Researcher: The target is ribosomal silencing factor RsfS from Clostridia: MTSLDMTKKIASVLDAKKAQDIKAIRISKVTSIADYFIIASATNTTQVKALADEVEDQMTKLGYEPKAVEGYVSASWIVLDYYDVIVHIFCGDIREFYSLERLWSDGDSVDLSDVLTED

The starting binder is a nanobody, numbered sequentially along its chain: QVQLVESGGGLVQAGGSLRLSCAASESLSSFDVMGWFRQAPGPEREFVATILIDGDRTYYRNSVKGRFTISRDNAKNTVYLQMNNMKPEDTAVYYCAAVIYDRRRFLPDSLYWGQGTQVTVSS

Here is the predicted structure of the unmutated complex.
Amino acid sequence: MTSLDMTKKIASVLDAKKAQDIKAIRISKVTSIADYFIIASATNTTQVKALADEVEDQMTKLGYEPKAVEGYVSASWIVLDYYDVIVHIFCGDIREFYSLERLWSDGDSVDLSDVLTED
Amino acid sequence: QVQLVESGGGLVQAGGSLRLSCAASESLSSFDVMGWFRQAPGPEREFVATILIDGDRTYYRNSVKGRFTISRDNAKNTVYLQMNNMKPEDTAVYYCAAVIYDRRRFLPDSLYWGQGTQVTVSS
């Protein structure tokens, strides 16, 4: 699947598992390191781990393994590195402090309306 | 090794003001993000304010917006938190934090914390 298809699949997995404030940013025009960031929040570290586990499980079923998983033990910020697609899952409002979306504001926002619920 | 040292905490009456300082052991330009957290009695630190070092963009927790201002002085390697119109619910230990990102991997590279400074707002 394309990196955009992967991005949207992961967003739908996060949404189904009740992640908050799911955003995706196309960064391929800004850097060569990856094509997309996916960023989501959870209310506690248990939910952060559950979201990361579900993404990894669903992607493994589709034949994709991450290059790396970082931050799993503390779960204040978990990163799942799928090569061209980087998944960031934050606990609570620490997302605001790290300001990843703002640091990459030159990227293009990805329209996720076809994969996210409207509620 | 990076060190962050907070100062300026203390006791203030409701409606009063304090200015916190966070002195870094190296140039502020070596960081991507700096900011403040606070911890009241309870398990969790909460975000207060952040400043993006490149471009001086600032962001605040909603409950402090309009009352607190984050700023910096590059010559002194210091970040400030000006706290005005303080309320009893602002009582906490305030922590300075700084981040360097691994730009090649978009992973956390270094996260630094100060030791904290107590702020107490009496009614």

Where does it sit?

Modeller: Its framework and CDR loops surround the target's helical Phe97, while CDR3 reaches strands carrying the target's Glu70, Trp77 and Val79. All structures and effects here come from prediction, not measurement.

Researcher: What do L107S, D109E and L111F do in CDR3?

Modeller: Binder Leu107 rests on target Glu70 and Val79, Asp109 has no steady partner, and Leu111 grazes target Phe97 and Tyr98. Predicted binding is reduced. No reliable pose emerges to explain why, so the starting design stays.

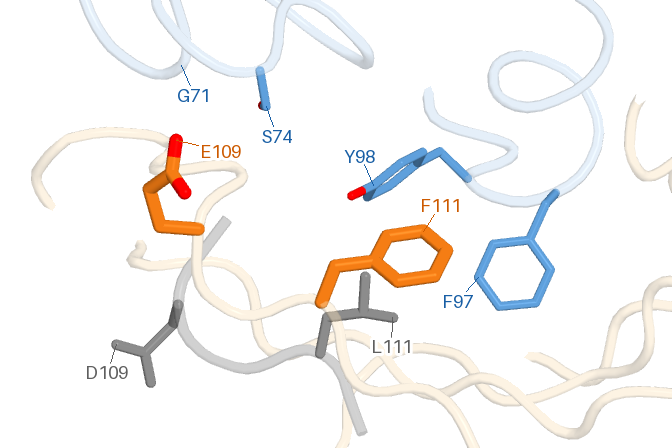
L111F and D109E near target Gly71, Phe97 and Tyr98, with old side chains gray, new ones orange and target residues blue. Throughout, dashed lines are the polar contacts of just the one model drawn; the text counts only contacts that most of the models share.

Researcher: And G35S, A97Y and F106L?

Modeller: Binder Gly35 (CDR1) skims target Phe97, Ala97 (CDR3) packs against it, and Phe106 (CDR3) meets target Ile27, Ile33, Phe37 and Trp104. Predicted affinity falls sharply. The pose is uncertain, but enlarging two small residues may crowd target Phe97.

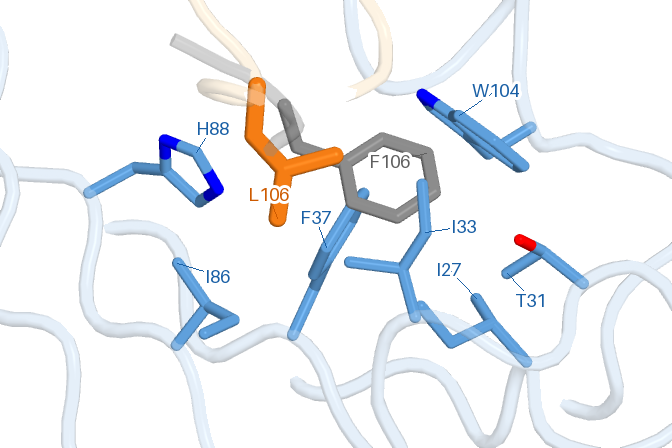
F106L with target Ile27, Ile33, Phe37 and Trp104.

Researcher: How about Y59W with D109E?

Modeller: Binder Tyr59, in CDR2, lies against target Arg102, while Asp109 lacks a lasting contact. The pair comes out behind in the prediction, with no dependable pose to show which swap matters.

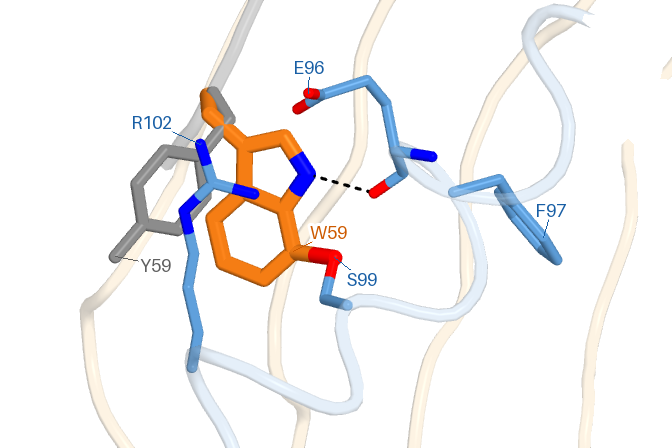
Y59W with target Glu96, Phe97, Ser99 and Arg102.

Researcher: What about A97Y, F106G and L111Y?

Modeller: Binder Ala97 and Leu111 border target Phe97, and Phe106 covers the hydrophobic patch around target Phe37. The predicted effect is strongly negative. Placement is doubtful, though glycine presumably gives up packing and the tyrosines may not fit.

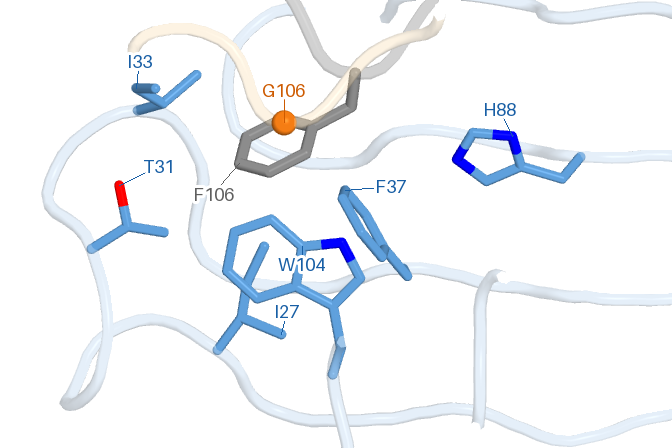
F106G with target Ile33, Phe37 and Trp104.

Researcher: And R105Y alone?

Modeller: Binder Arg105, in CDR3, only brushes target Glu70. Predicted binding is essentially unchanged, and the swap is not kept. Tyrosine finds no steady partner, suggesting this position contributes little in this pose.

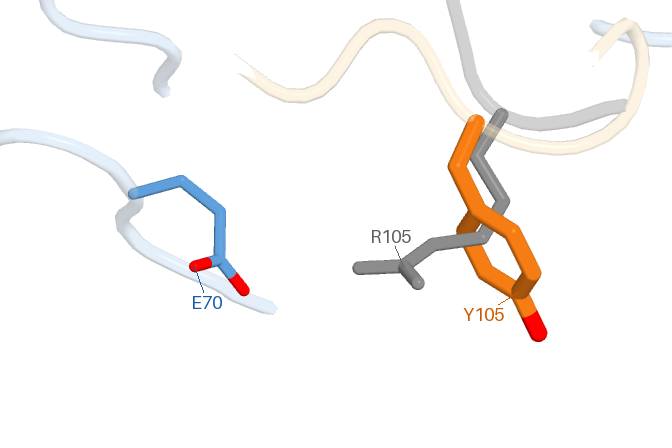
R105Y near target Glu70.

Researcher: What happens with V33F and Y101L?

Modeller: Binder Val33 (CDR1) touches target Phe97. Tyr101 (CDR3) contacts target Trp77, Tyr98, Leu100 and Leu103, and hydrogen-bonds to the Tyr98 backbone. Predicted affinity falls steeply, and no clear pose remains. Leucine's side chain cannot hydrogen-bond, but added bulk at 33 could equally be responsible.

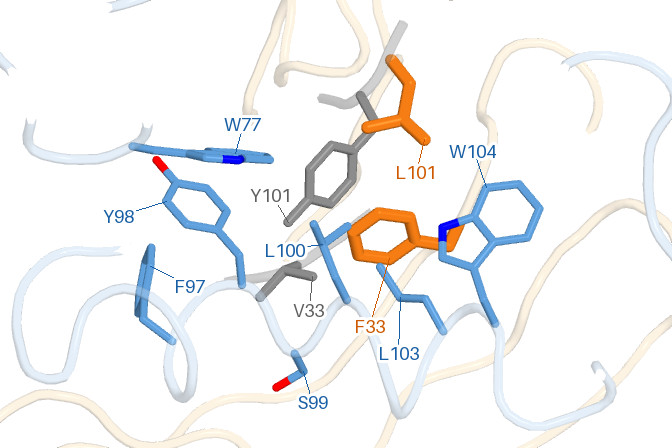
Y101L and V33F with target Trp77, Phe97, Tyr98 and Leu103.

Researcher: What does G35S do by itself?

Modeller: Binder Gly35 makes only glancing contact with target Phe97. The swap is predicted to be very harmful. There is no trustworthy pose, but glycine may leave room for the target's ring that even serine obstructs.

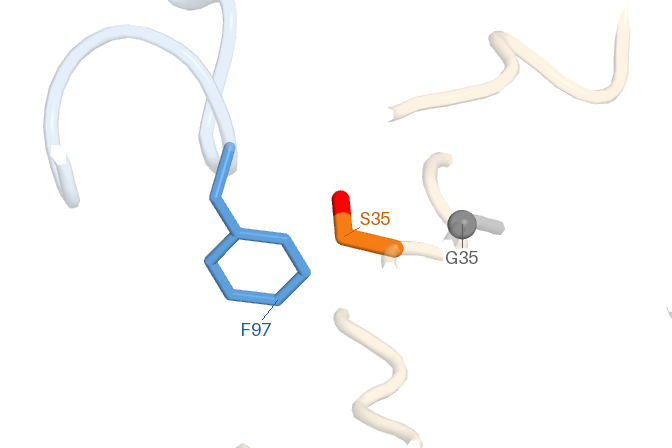
G35S beside target Phe97.

Researcher: And G35M, Y59Q and L111I?

Modeller: Binder Gly35 and Leu111 flank target Phe97, and Tyr59 leans on target Arg102. This step comes out far behind in the prediction, without a settled pose. That fits crowding at 35, though the other swaps may contribute.

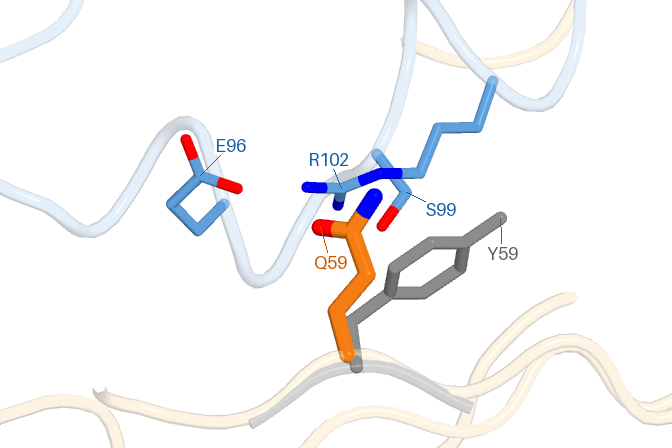
Y59Q, laid onto the earlier design's pose, with target Glu96, Ser99 and Arg102.

Researcher: How do F106L and L107I fare?

Modeller: Binder Phe106 sits on the patch around target Phe37, and Leu107 on target Glu70 and Val79. They are predicted to be harmless, but are not kept. Leu106 retains all its partners except target Ile27, and Ile107 retains Val79, so similar hydrophobic groups apparently suffice.

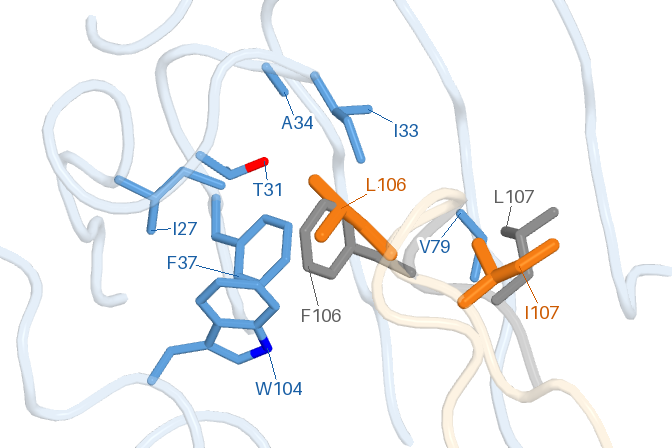
F106L and L107I with target Ile33, Phe37, Val79 and Trp104.

Researcher: What about L52F and L111Y?

Modeller: Binder Leu52, in CDR2, nestles against target Ser99, Arg102 and Leu103, while Leu111 lightly touches target Phe97 and Tyr98. Predicted binding is greatly reduced. Either ring might fit poorly, but the pose is too uncertain to tell.

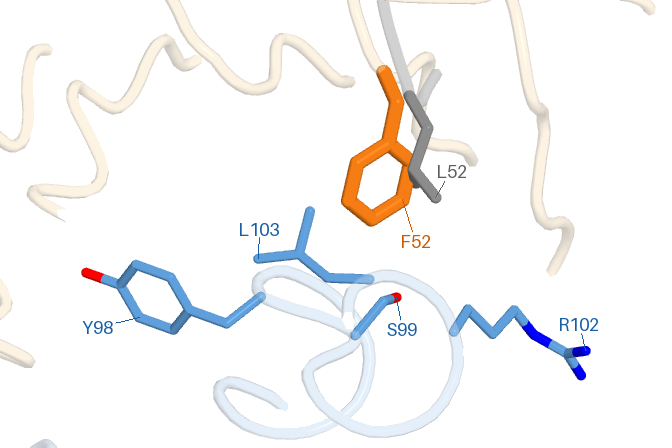
L52F with target Ser99, Arg102 and Leu103.

Researcher: And V33I, M34W and F106W?

Modeller: In CDR1, binder Val33 contacts target Phe97 and Met34 grazes it. Phe106 covers the patch around target Phe37. Predicted affinity falls. All three residues grow, so crowding is plausible, though no firm pose supports it.

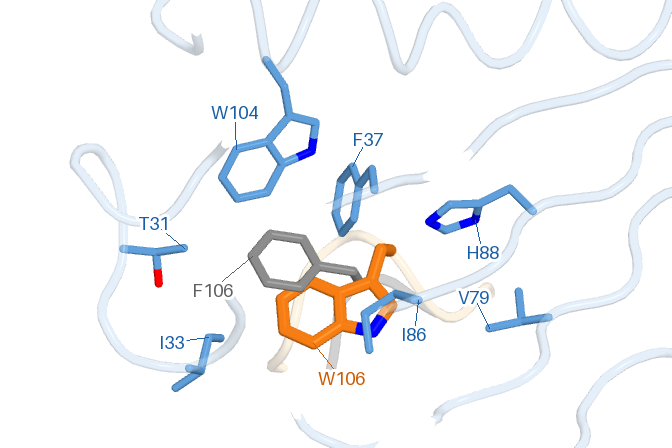
F106W with target Ile33, Phe37, His88 and Trp104.

Researcher: What if Y59W, L107S and L111F come together?

Modeller: Binder Tyr59 touches target Arg102, Leu107 touches Glu70 and Val79, and Leu111 skims Phe97 and Tyr98. Predicted binding is greatly improved, making this the best design so far.

Trp59 hydrogen-bonds to the backbone of target Glu96 and Phe97 and packs against Ser99, Arg102 and Leu103. Phe111 presses on target Ile94 and Phe97, while Ser107 just reaches Glu70. Binder Asp32 gains a hydrogen bond to target Tyr98, and Tyr101 loses its own. The two rings probably enclose the helix better, but no swap is isolated. Each appeared earlier in a step predicted to be harmful, alongside D109E, so context seems to matter.

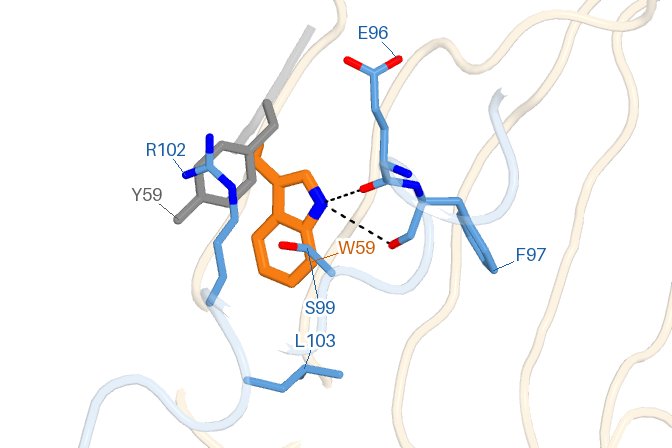
Y59W with target Glu96, Phe97, Ser99, Arg102 and Leu103.

Researcher: What do R103G and S110Y do to that design?

Modeller: In CDR3, binder Arg103 brushes target Ile33, and Ser110 has no stable contact. The predicted effect is positive, and both are kept. Neither gains a partner, but binder Arg104 forms a salt bridge with target Glu70, and Arg105 reaches target Tyr98 and Leu103. The loop may be rearranging.

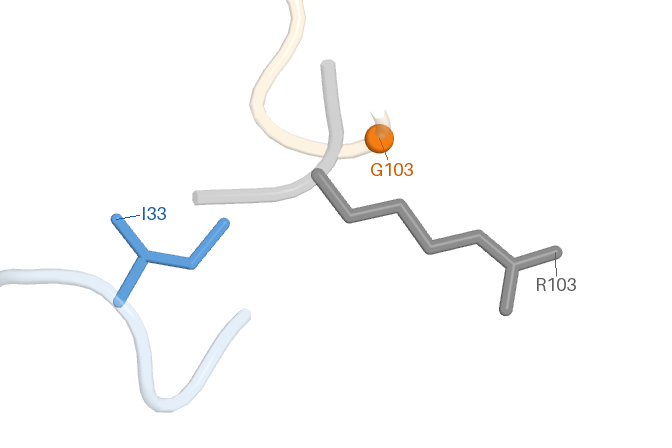
R103G near target Ile33.

Researcher: And D109E alone?

Modeller: Binder Asp109 now hydrogen-bonds to the target's Gly71 backbone, close to the like-charged Glu70. Predicted affinity holds about level, so aspartate stays. Glutamate keeps the bond and touches Glu70, but presumably leaves the repulsion unresolved.

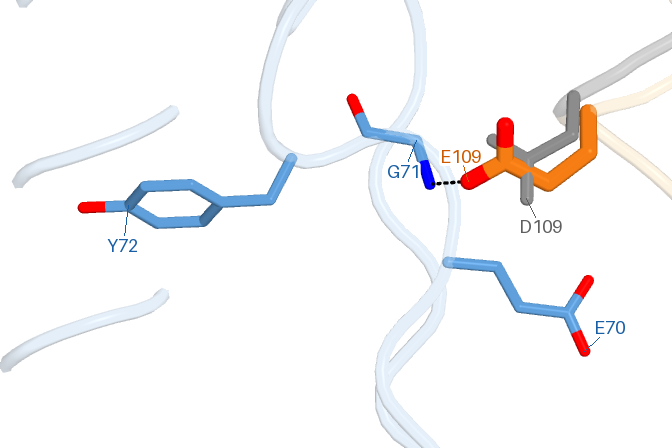
D109E with target Glu70, Gly71 and Tyr72.

Researcher: How about F106P?

Modeller: Binder Phe106 now contacts target Ile33, Phe37, Trp77, Val79, Ile86 and His88. The swap is predicted to be helpful and joins the best design so far. Proline nestles among target Phe37, Trp77, Tyr98, Leu100 and Trp104, and binder Arg105 takes over the Glu70 salt bridge from Arg104. Proline's compact ring likely suits these aromatics while stiffening the loop.

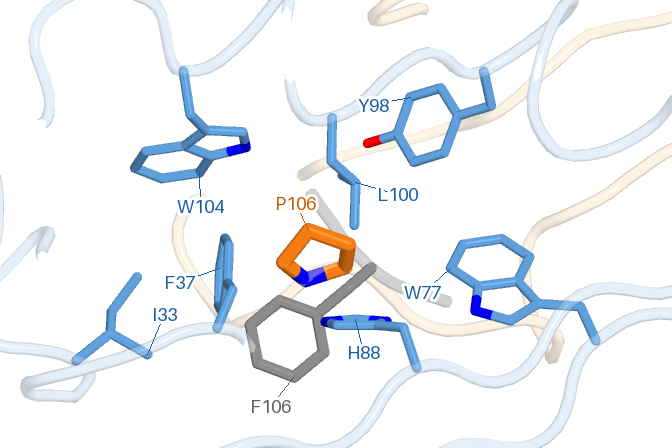
F106P with target Phe37, Trp77, Tyr98, Leu100 and Trp104.

Researcher: And P108I?

Modeller: Binder Pro108, in CDR3, lies against target Glu70, Gly71, Trp77 and Val79. The swap comes out far behind in the prediction. Isoleucine merely grazes Gly71, and binder Tyr101 loses target Trp104. Proline probably supplies both close packing and loop shape.

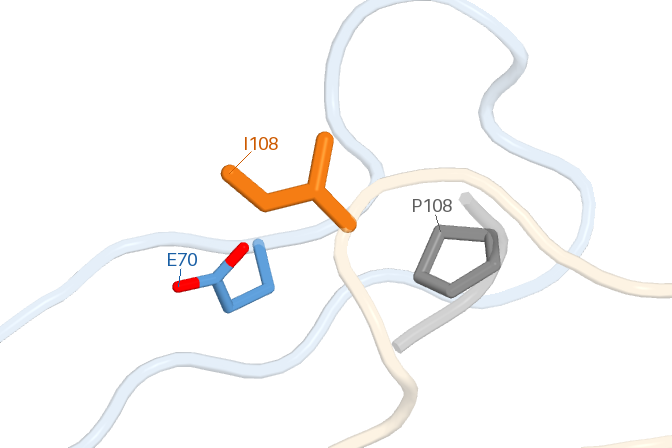
P108I near target Glu70, with the old binder laid onto the new pose.

Researcher: What does S107H do?

Modeller: Binder Ser107 now hydrogen-bonds to target Glu70. Predicted binding is reduced. Histidine touches Glu70 without that bond, and binder Tyr101 and Pro106 both lose target Trp104. A small hydroxyl seems to suit this loop arrangement better.

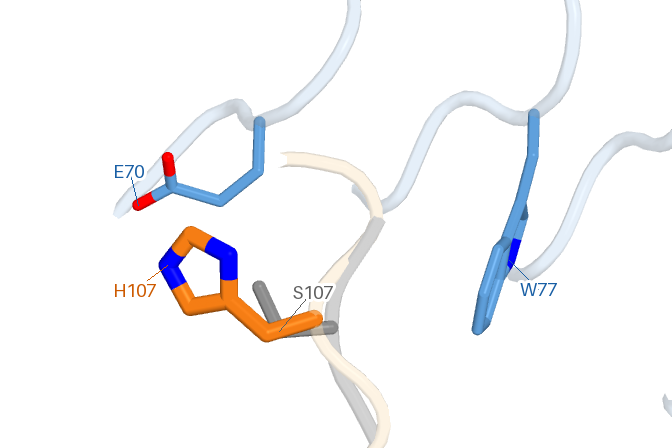
S107H with target Glu70 and Trp77.

Researcher: And R105V with P106S?

Modeller: Binder Arg105 forms salt bridges with target Glu70 and Asp81, and Pro106 occupies the aromatic pocket. Predicted affinity falls sharply. Val105 touches only target Phe37, and Ser106 only target Tyr98. Binder Arg104 picks up target Asp81, apparently too little to offset the lost charge pairing and packing.

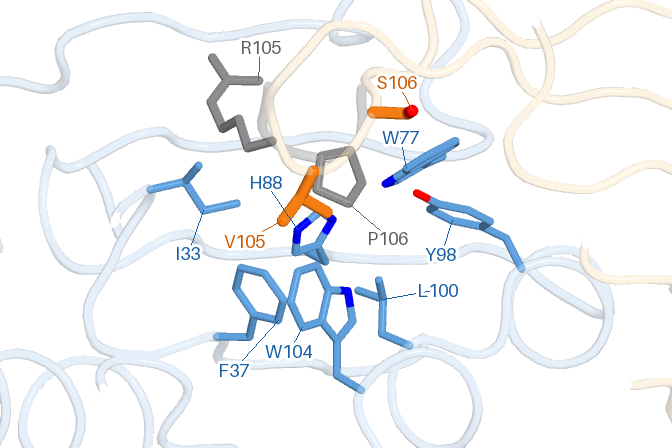
P106S and R105V with target Phe37, Trp77, Tyr98 and Trp104.

Researcher: Which design is best overall?

Modeller: The one carrying Y59W, R103G, F106P, L107S, S110Y and L111F. It comes out far ahead of the start in the prediction, with a confidently modelled interface. Its sequence is: QVQLVESGGGLVQAGGSLRLSCAASESLSSFDVMGWFRQAPGPEREFVATILIDGDRTWYRNSVKGRFTISRDNAKNTVYLQMNNMKPEDTAVYYCAAVIYDGRRPSPDYFYWGQGTQVTVSS

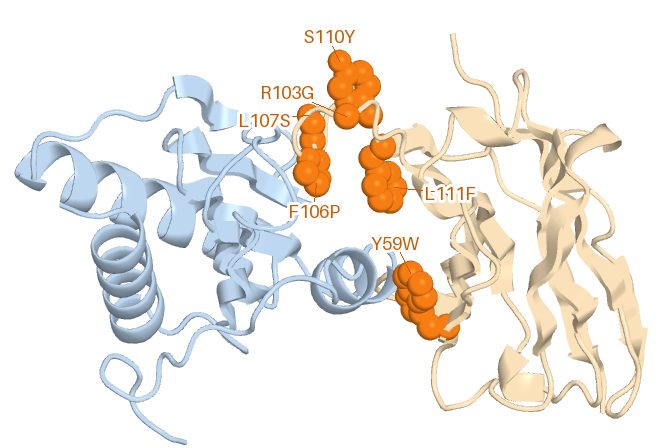
The final complex, with target pale blue, binder pale orange and side chains that differ from the start as orange spheres.

Researcher: What does this target want from a binder?

Modeller: The predictions favor enclosing target Phe97 with binder Val33, Phe37, Phe47 and Phe111, while Gly35 and probably Ala97 stay small. They favor binder Trp59 against the target helix, in combination with Ser107 and Phe111, and Arg61 paired with target Asp93.

In CDR3, they favor prolines at 106 and 108 against the target's aromatic and hydrophobic surface, a small hydrogen-bonding residue at 107 for target Glu70, and a positive charge at 105 for target Glu70 and Asp81.

They argue against adding a side chain at binder position 35, putting isoleucine at 108 or histidine at 107, or removing Arg105 and Pro106 together.